# Editing a minibinder against a bacterial anti-sigma factor antagonist

The target is a bacterial anti-sigma factor antagonist.

Target sequence: MELKIEKTDDVVVVTPVIEALDASNSKEFKSDISPVLMENKKVLFDMSNVKFVDSSGCGTLLSCLRQLNSEEGDLKLMGVQKAVQTLFELVRMHRIIEIFDSREEALDSFKA

Starting binder: GVEEVLEYIRRRVRGFEGGALELARYILRLVEEALGQNLSQEERERVVAYGRFLIDALQNVAEYEKEQAEKANQ

Modelled complex:
């Protein structure tokens, strides 16, 4: 799948060019992102194109977080749309992965 | 069917603990309240599918939280 990848201040920012992260594409997403997770410890997902996430999508995000945490890295999100944010809050995903409204706030969070 | 998915949800709810259990019970209540309305079969199927989706997502979150708590105790 199409992923826009850029690196700023040792943070890699990944922007999936998909409208949904769900059972139909979550395996492909993890496969495509795994090399990025192996080479970088500070990873930020820009979710601004994503309008829908299902349980497979949630599981995949947690899998990415586990992989980074095992290497003392971290995964953070930005640009989460309101409908997806509501879902994340309902199932407490927001307590596990930090979510930021802006790229600047997200990037600054990695400097602490 | 609808009843099989509802039983899956009920069974899964019993496996949660603490604050996750309260949230799982809330999700089940929402499903049951929706099914108590006059719904078509298609609508009933969507309700239980959405409920299962929420319960499965909550299970993923709860498992991650349990893993982190166990690491902190080591």
């Amino acid at each position: 799948m199409e992923l826009k990848i850029e690196k700023t201040d040792d943070v890699v920012v990944v922007t999936p060019v998909i409208e949904a992260l769900d059972a139909s594409n979550s395996k492909e997403f993890k496969s495509d992102i795994s090399p990025v997770l192996m080479e970088n410890k500070k990873v930020l997902f820009d979710m601004s194109n994503v309008k829908f996430v299902d349980s497979s999508g949630c599981g995949t995000l947690l899998s990415c977080l586990r992989q980074l945490n095992s290497e003392e890295g971290d995964l953070k999100l930005m640009g989460v749309q309101k409908a997806v944010q509501t879902l994340f809050e309902l199932v407490r995903m927001h307590r596990i992965i930090e979510i930021f409204d802006s790229r600047e706030e997200a990037l600054d969070s990695f400097k602490a | 069917g609808v009843e099989e998915v509802l039983e899956y949800i009920r069974r899964r709810v019993r496996g949660f603990e603490g604050g996750a259990l309260e949230l799982a019970r809330y999700i089940l209540r929402l499903v049951e309240e929706a099914l108590g309305q006059n719904l078509s079969q298609e609508e009933r199927e969507r309700v239980v599918a959405y409920g299962r989706f929420l319960i499965d997502a909550l299970q993923n979150v709860a498992e991650y939280e349990k893993e982190q708590a166990e690491k902190a105790n080591q």

All structures and outcomes here are computed predictions, not measurements, and real binding may differ.

## Gly19Asp + Tyr64Trp

What is the predicted effect on binding of making Gly19Asp + Tyr64Trp in the starting binder?

Prediction: A reduction. Originally, binder Gly19 hydrogen-bonds through its backbone to target Arg92, while binder Tyr64 rests against target Leu62, Leu65, Arg66 and Ile96 and hydrogen-bonds to Asn69. The mutant cannot be placed reliably on the target, so its contacts offer no explanation. The starting binder remains the current lead.

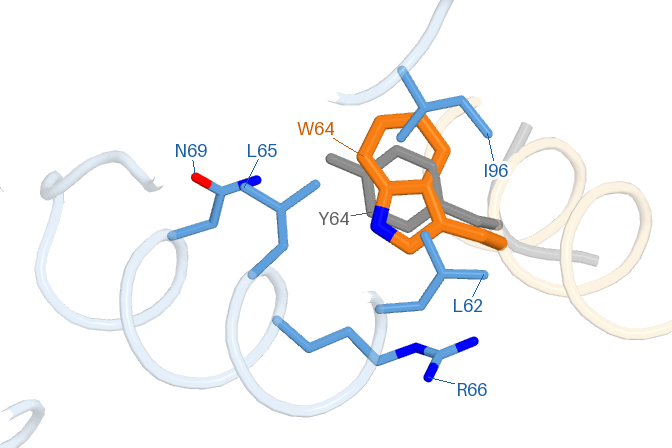
Tyr64Trp beside target Leu62, Leu65, Arg66, Asn69 and Ile96, with the old side chain gray, the new one orange and target residues blue. The close-ups each come from a single predicted structure, whose polar contacts are dashed; a bond that most other predictions lack is treated as absent in the text.

## Gly19Pro + Leu23Gln

Would Gly19Pro + Leu23Gln be expected to give a stronger or weaker binder?

Prediction: Much stronger. In the binder's second helix, Leu23 lies against target Leu90, Val91 and Arg92. Glutamine still meets Leu90 and Arg92 and adds a hydrogen bond to the Leu90 backbone, which a leucine side chain cannot make. Binder Pro19 gives up glycine's hydrogen bond, but target Arg92 gains a contact with binder Leu58 and a salt bridge with binder Glu65. The new polar links may explain the gain, though neither edit is tested alone. Both enter the current lead.

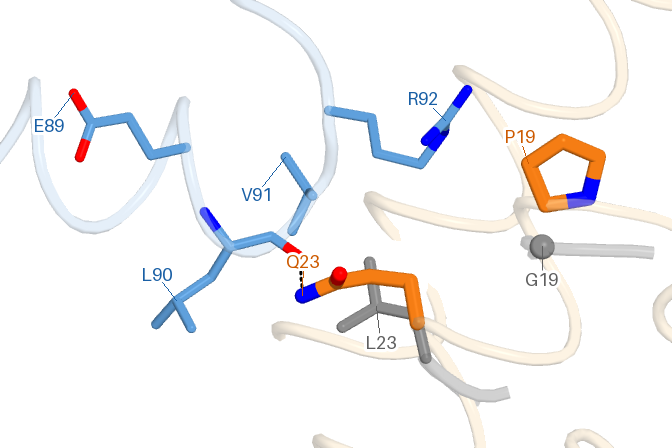
Leu23Gln and Gly19Pro beside target Glu89, Leu90, Val91 and Arg92.

## Leu54Tyr + Glu67Arg

How does Leu54Tyr + Glu67Arg compare with the current lead in predicted affinity?

Prediction: It falls far short. In the binder's third helix, Leu54 nestles against target Leu90 and Val91, and binder Glu67 forms a salt bridge with target Arg66. No dependable arrangement emerges for the mutant. Tyrosine may crowd the hydrophobic patch, and arginine may turn attraction into repulsion. Neither edit is kept.

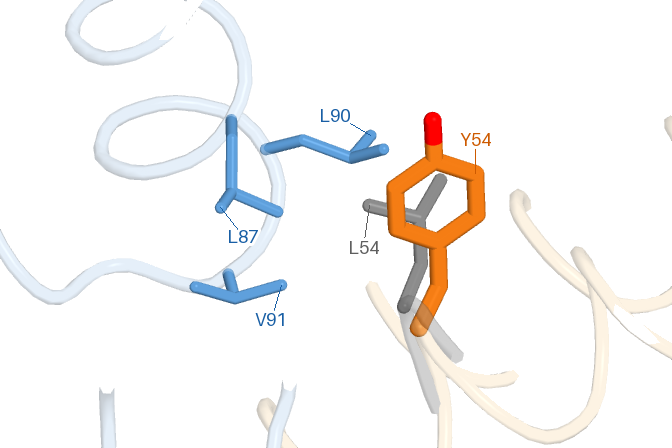
Leu54Tyr beside target Leu87, Leu90 and Val91.

## Tyr50Leu + Asn60Val

What is the computed binding outcome of Tyr50Leu + Asn60Val?

Prediction: A large improvement. Binder Tyr50 only grazes target Leu87, and leucine makes no lasting contact. Binder Asn60 trades its hydrogen bond to the target Ser55 backbone for valine's light contact with Ser55, Cys58, Gly59 and Leu62. Binder Tyr64 also loses its bond to target Asn69. These contacts do not explain the gain, although valine may suit that fairly nonpolar surface. Both edits carry forward.

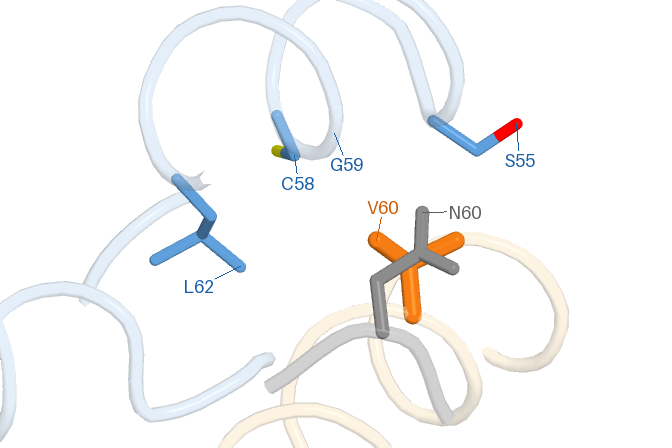
Asn60Val beside target Ser55, Cys58, Gly59 and Leu62.

## Leu58Trp + Glu67Arg

With Leu58Trp + Glu67Arg, is modelled binding stronger or weaker?

Prediction: Much weaker. Binder Trp58 meets target Val91 and Arg92 as leucine does, but nearby binder Val61 loses contact with target Arg92 and Met93. Binder Arg67 replaces the salt bridge to target Arg66 with two neighboring positive charges. Both mutants carrying Glu67Arg fare very poorly, which suggests repulsion without isolating it. The current lead stands.

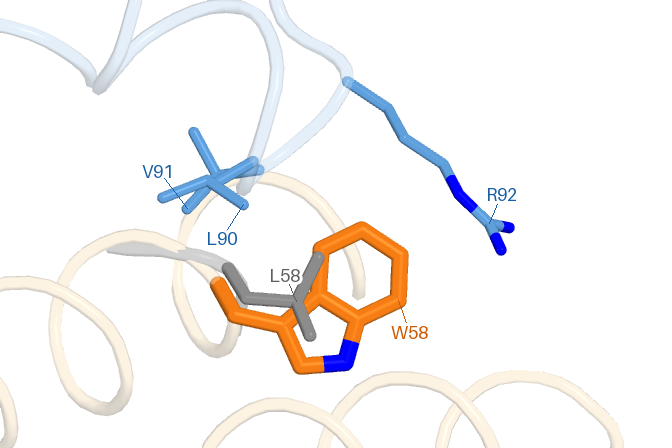
Leu58Trp beside target Leu90, Val91 and Arg92.

## Pro19Trp + Gln23Met

How does the expected affinity of Pro19Trp + Gln23Met compare with the current lead's?

Prediction: It falls short. Binder Trp19 reaches target Val91 and Arg92, whereas proline only brushes Arg92. Binder Met23 stays against target Leu90 but lacks the amide that bonds to its backbone, and packing by the binder's third helix thins. These losses plausibly outweigh the added contact, and both edits are dropped.

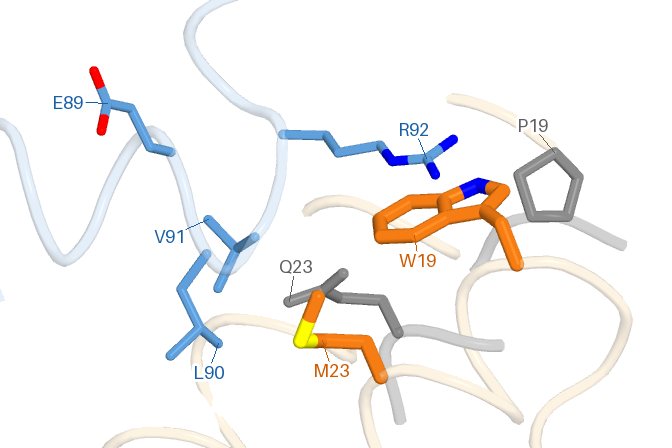
Gln23Met and Pro19Trp beside target Glu89, Leu90, Val91 and Arg92.

## Gln41Glu + Arg52Lys

What does Gln41Glu + Arg52Lys do to predicted binding?

Prediction: No meaningful shift. Neither position in the binder's third helix engages the target consistently, before or after, which probably explains the tolerance. The current lead is unchanged.

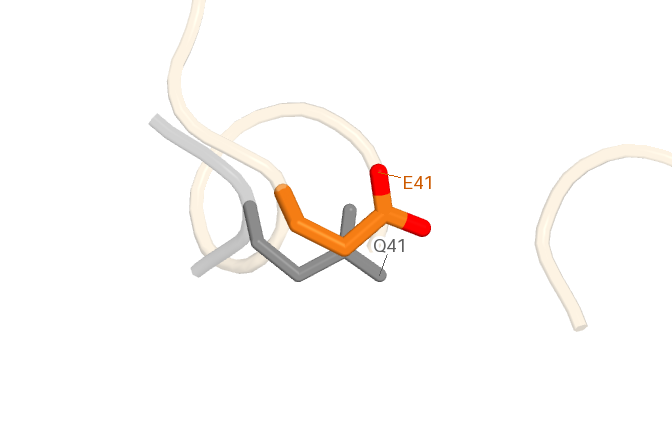
Gln41Glu, with no target residue close enough to draw.

## Ala57Ile + Val61Leu

Would Ala57Ile + Val61Leu make a stronger or weaker predicted binder?

Prediction: Weaker. Binder Ala57 sits against target Ser55 and Val91, and isoleucine extends to Asp54, Cys58 and Leu87 too. Binder Leu61 gains target Leu62 and Ile96 but loses Arg92. Touching more residues need not mean fitting better: the larger side chains may hold the helix away from its preferred position. Neither is retained.

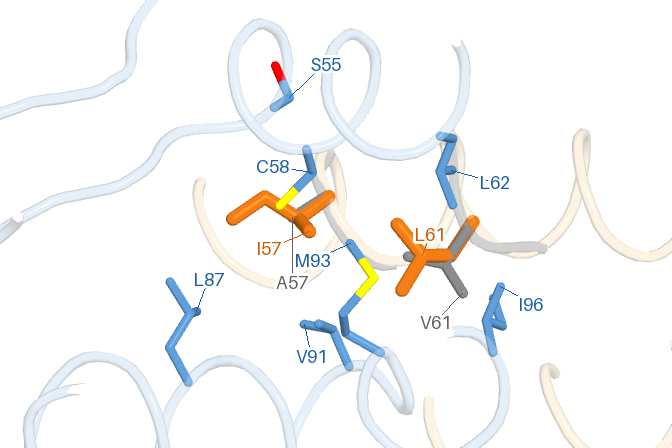
Val61Leu and Ala57Ile beside target Ser55, Cys58, Leu62, Val91 and Ile96.

## Pro19Val + Phe53Thr

How does Pro19Val + Phe53Thr compare with the current lead in computed affinity?

Prediction: It outperforms the current lead. Binder Val19 settles against target Arg92 more fully than proline. Binder Phe53 covers target Phe52, Val53, Asp54 and Leu87, while threonine keeps only Asp54. Meanwhile, binder Tyr26 gains target Leu90, and binder Leu54 gains target Leu87 and Val91. Removing the ring may let these residues seat more closely. Both edits are adopted.

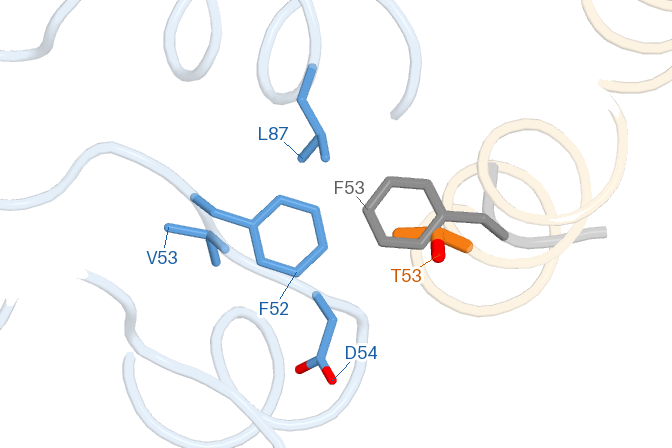
Phe53Thr beside target Phe52, Val53, Asp54 and Leu87.

## Leu30Trp + Tyr64Trp

What binding outcome is expected from Leu30Trp + Tyr64Trp?

Prediction: A reduction. Binder Trp30 loses leucine's faint contact with target Leu90, and binder Gln23 slips off target Arg92. Binder Trp64 has the same partners as tyrosine, so its larger ring brings no evident benefit. The contacts leave the cause unclear, and the current lead stays.

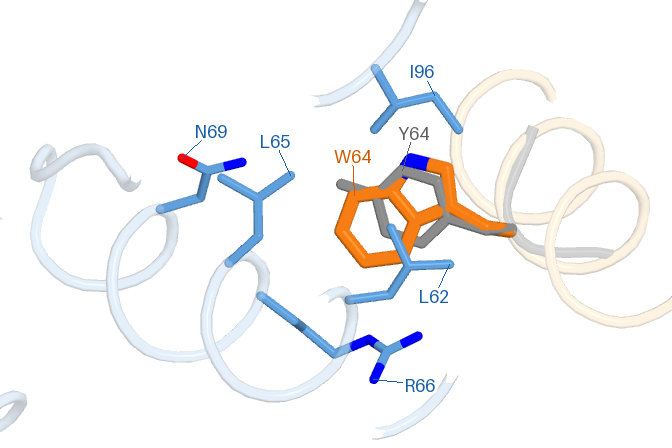
Tyr64Trp beside target Leu62, Leu65, Arg66, Asn69 and Ile96.

## Ile27Trp + Glu65Arg

Is predicted binding stronger or weaker after Ile27Trp + Glu65Arg?

Prediction: Much weaker. Binder Glu65 pairs with target Arg92; arginine forfeits that salt bridge and approaches the like-charged target Arg95. Binder Trp27 leans on target Leu90, which isoleucine only skims, while binder Gln23 loses its hydrogen bond and packing there. Repulsion and displacement could both contribute. Neither edit carries forward.

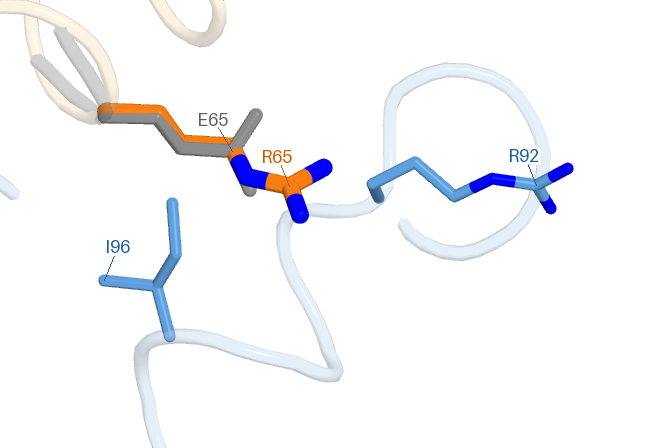
Glu65Arg beside target Arg92 and Ile96.

## Gln23Glu + Glu67Asp

Where does Gln23Glu + Glu67Asp stand in modelled affinity?

Prediction: Below the current lead. Binder Glu23 resembles glutamine in shape, but its carboxylate cannot donate a hydrogen bond, and the link to the target Leu90 backbone disappears. Binder Asp67 keeps its charge yet seems too short to bridge to target Arg66, which now has the binder's positive Lys71 nearby. Both edits are set aside.

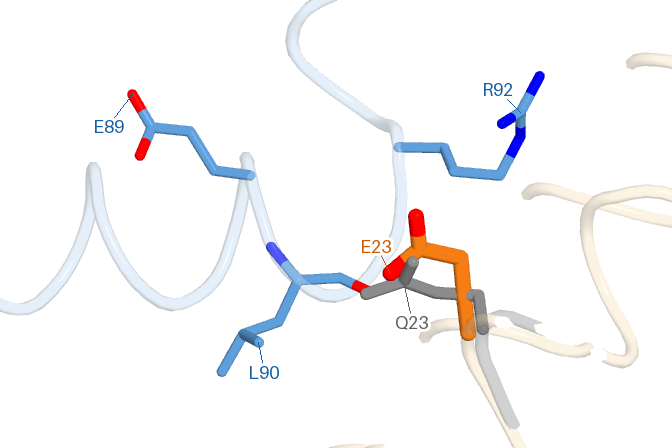
Gln23Glu beside target Glu89, Leu90 and Arg92.

## Thr53Val + Asp56Gln

What is the predicted binding outcome of Thr53Val + Asp56Gln?

Prediction: No appreciable change. Binder Val53 keeps target Asp54 and adds Phe52, suggesting that threonine's hydroxyl is dispensable. Binder position 56 only grazes target Ser55 with either side chain. The current lead is retained.

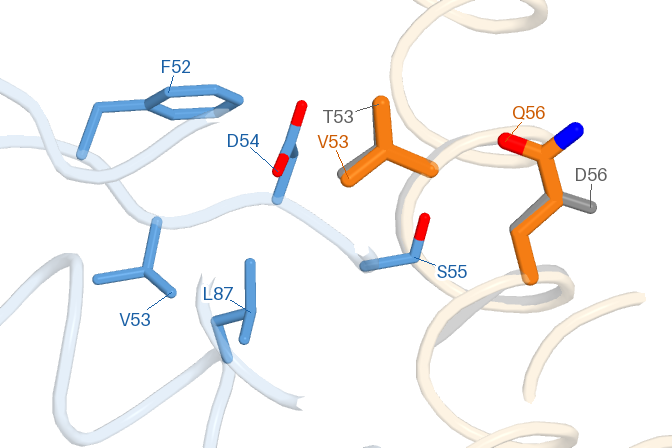
Thr53Val and Asp56Gln beside target Phe52, Asp54 and Ser55.

## Ala57Glu + Val60Phe

Should Ala57Glu + Val60Phe be expected to bind more strongly or more weakly?

Prediction: Far more weakly. Binder Ala57 fits against target Ser55 and Val91, with binder Val60 lightly touching the surface around target Gly59. The mutant's placement is uncertain, so a buried charge and an oversized ring are only possible explanations. Neither edit is kept.

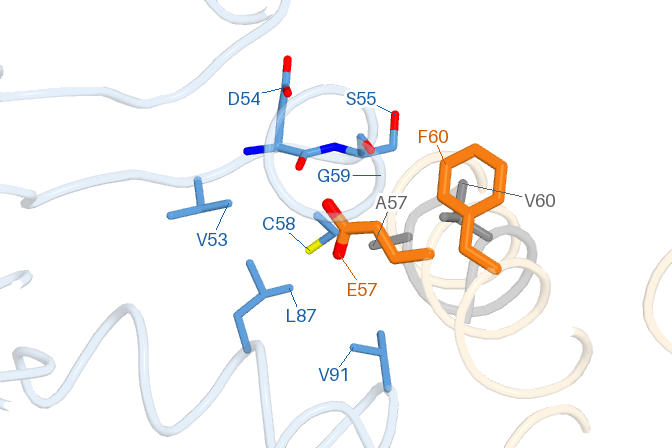
Ala57Glu and Val60Phe beside target Ser55, Cys58, Gly59 and Val91.

## Leu30Glu + Ala57Leu

How does Leu30Glu + Ala57Leu fare against the current lead in predicted affinity?

Prediction: It trails by a wide margin. Binder Glu30 loses leucine's glancing contact with target Leu90. Binder Leu57 adds target Asp54 and Cys58, but binder Gln23, Thr53 and Leu54 lose target Arg92, Asp54 and Val91, respectively. Every larger replacement for Ala57 accompanies a setback, suggesting limited room, though each comes with a second edit. The current lead holds.

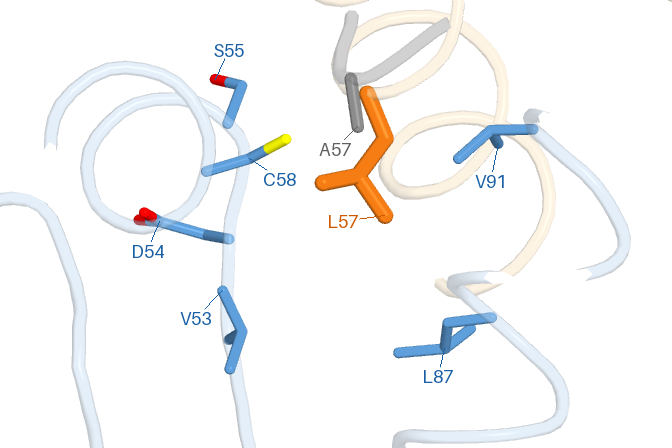
Ala57Leu beside target Asp54, Ser55, Cys58 and Val91.

## Arg12Ala + Val19Pro

What happens to computed binding with Arg12Ala + Val19Pro?

Prediction: No meaningful shift. Position 12, in the binder's first helix, has no stable target contact either way. Binder Pro19 loosens valine's contact with target Arg92 at little apparent cost. This hints that Phe53Thr matters more in the earlier gain from Pro19Val + Phe53Thr. The current lead keeps Arg12 and Val19.

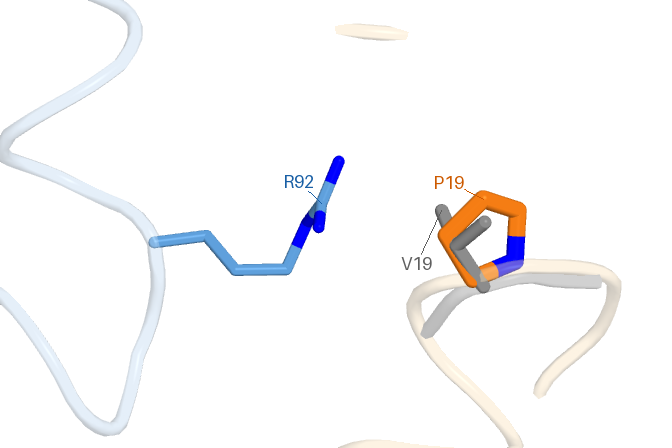
Val19Pro beside target Arg92.

## Gln23Ile + Val61Trp

Would Gln23Ile + Val61Trp give stronger or weaker modelled binding?

Prediction: Much weaker. The mutant yields no trustworthy complex to inspect. Isoleucine cannot reproduce binder Gln23's hydrogen bond to target Leu90, and tryptophan may be too bulky where binder Val61 meets target Val91 and Arg92. Both edits are dropped.

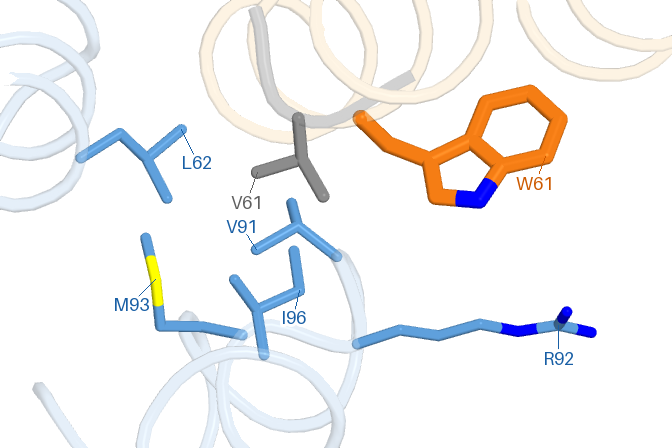
Val61Trp beside target Leu62, Val91, Arg92, Met93 and Ile96.

## Ile27Met + Val60Gly

How does Ile27Met + Val60Gly compare with the current lead in expected affinity?

Prediction: It falls far short. Binder Met27 engages target Leu90 and Val91 more than isoleucine does, but binder Gln23, Tyr26 and Leu54 each lose a contact along that stretch. Binder Gly60 only brushes target Leu62 and Arg66, and its flexibility may destabilize the helix. Gains elsewhere, including binder Tyr64's restored bond to target Asn69, apparently do not compensate. Neither edit is adopted.

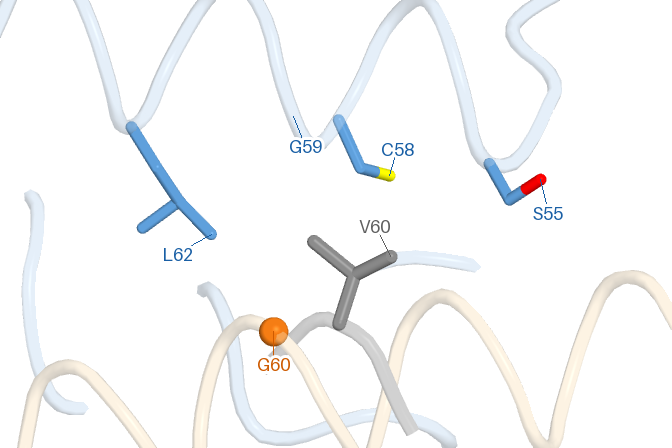
Val60Gly beside target Ser55, Cys58, Gly59 and Leu62.

## What does this target want from a binder?

The best design overall carries Gly19Val + Leu23Gln + Tyr50Leu + Phe53Thr + Asn60Val. It is predicted to bind far better than the start, with a confidently modelled interface.

Final binder: GVEEVLEYIRRRVRGFEGVALEQARYILRLVEEALGQNLSQEERERVVALGRTLIDALQVVAEYEKEQAEKANQ

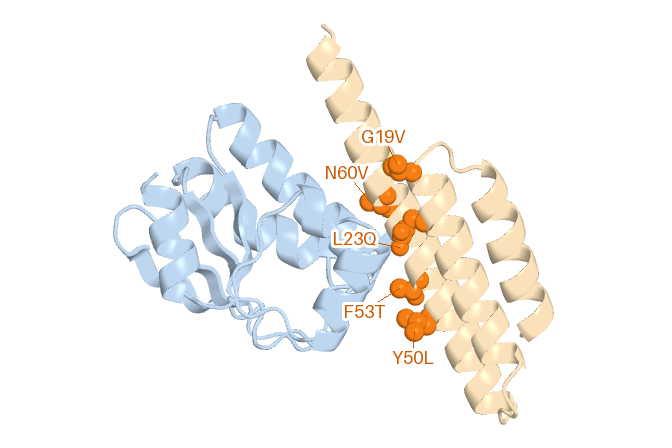
The final complex, with the target pale blue, the binder pale orange and side chains that differ from the start as orange spheres.

The predictions favor a close hydrophobic fit over target Leu87, Leu90 and Val91, supplied by binder Tyr26, Leu54, Ala57, Leu58 and Val61. Binder Tyr64 adds an aromatic ring against target Leu62, Leu65, Arg66 and Ile96. Around this core, they favor binder Gln23 as a hydrogen-bond donor to the target Leu90 backbone, and glutamates at binder positions 65 and 67 to reach target Arg92 and Arg66. Compact side chains suit the binder's margins: valine or proline at 19, threonine or valine at 53, and valine at 60, which arrives together with Leu50.

Because the edits come in pairs, single-position lessons remain inferences. On the binder, the predictions favor avoiding arginine at 65 or 67, a shortened acid at 67, loss of the amide at 23, glycine or phenylalanine at 60, and extra bulk at 54, 57, 58, 61 or 64.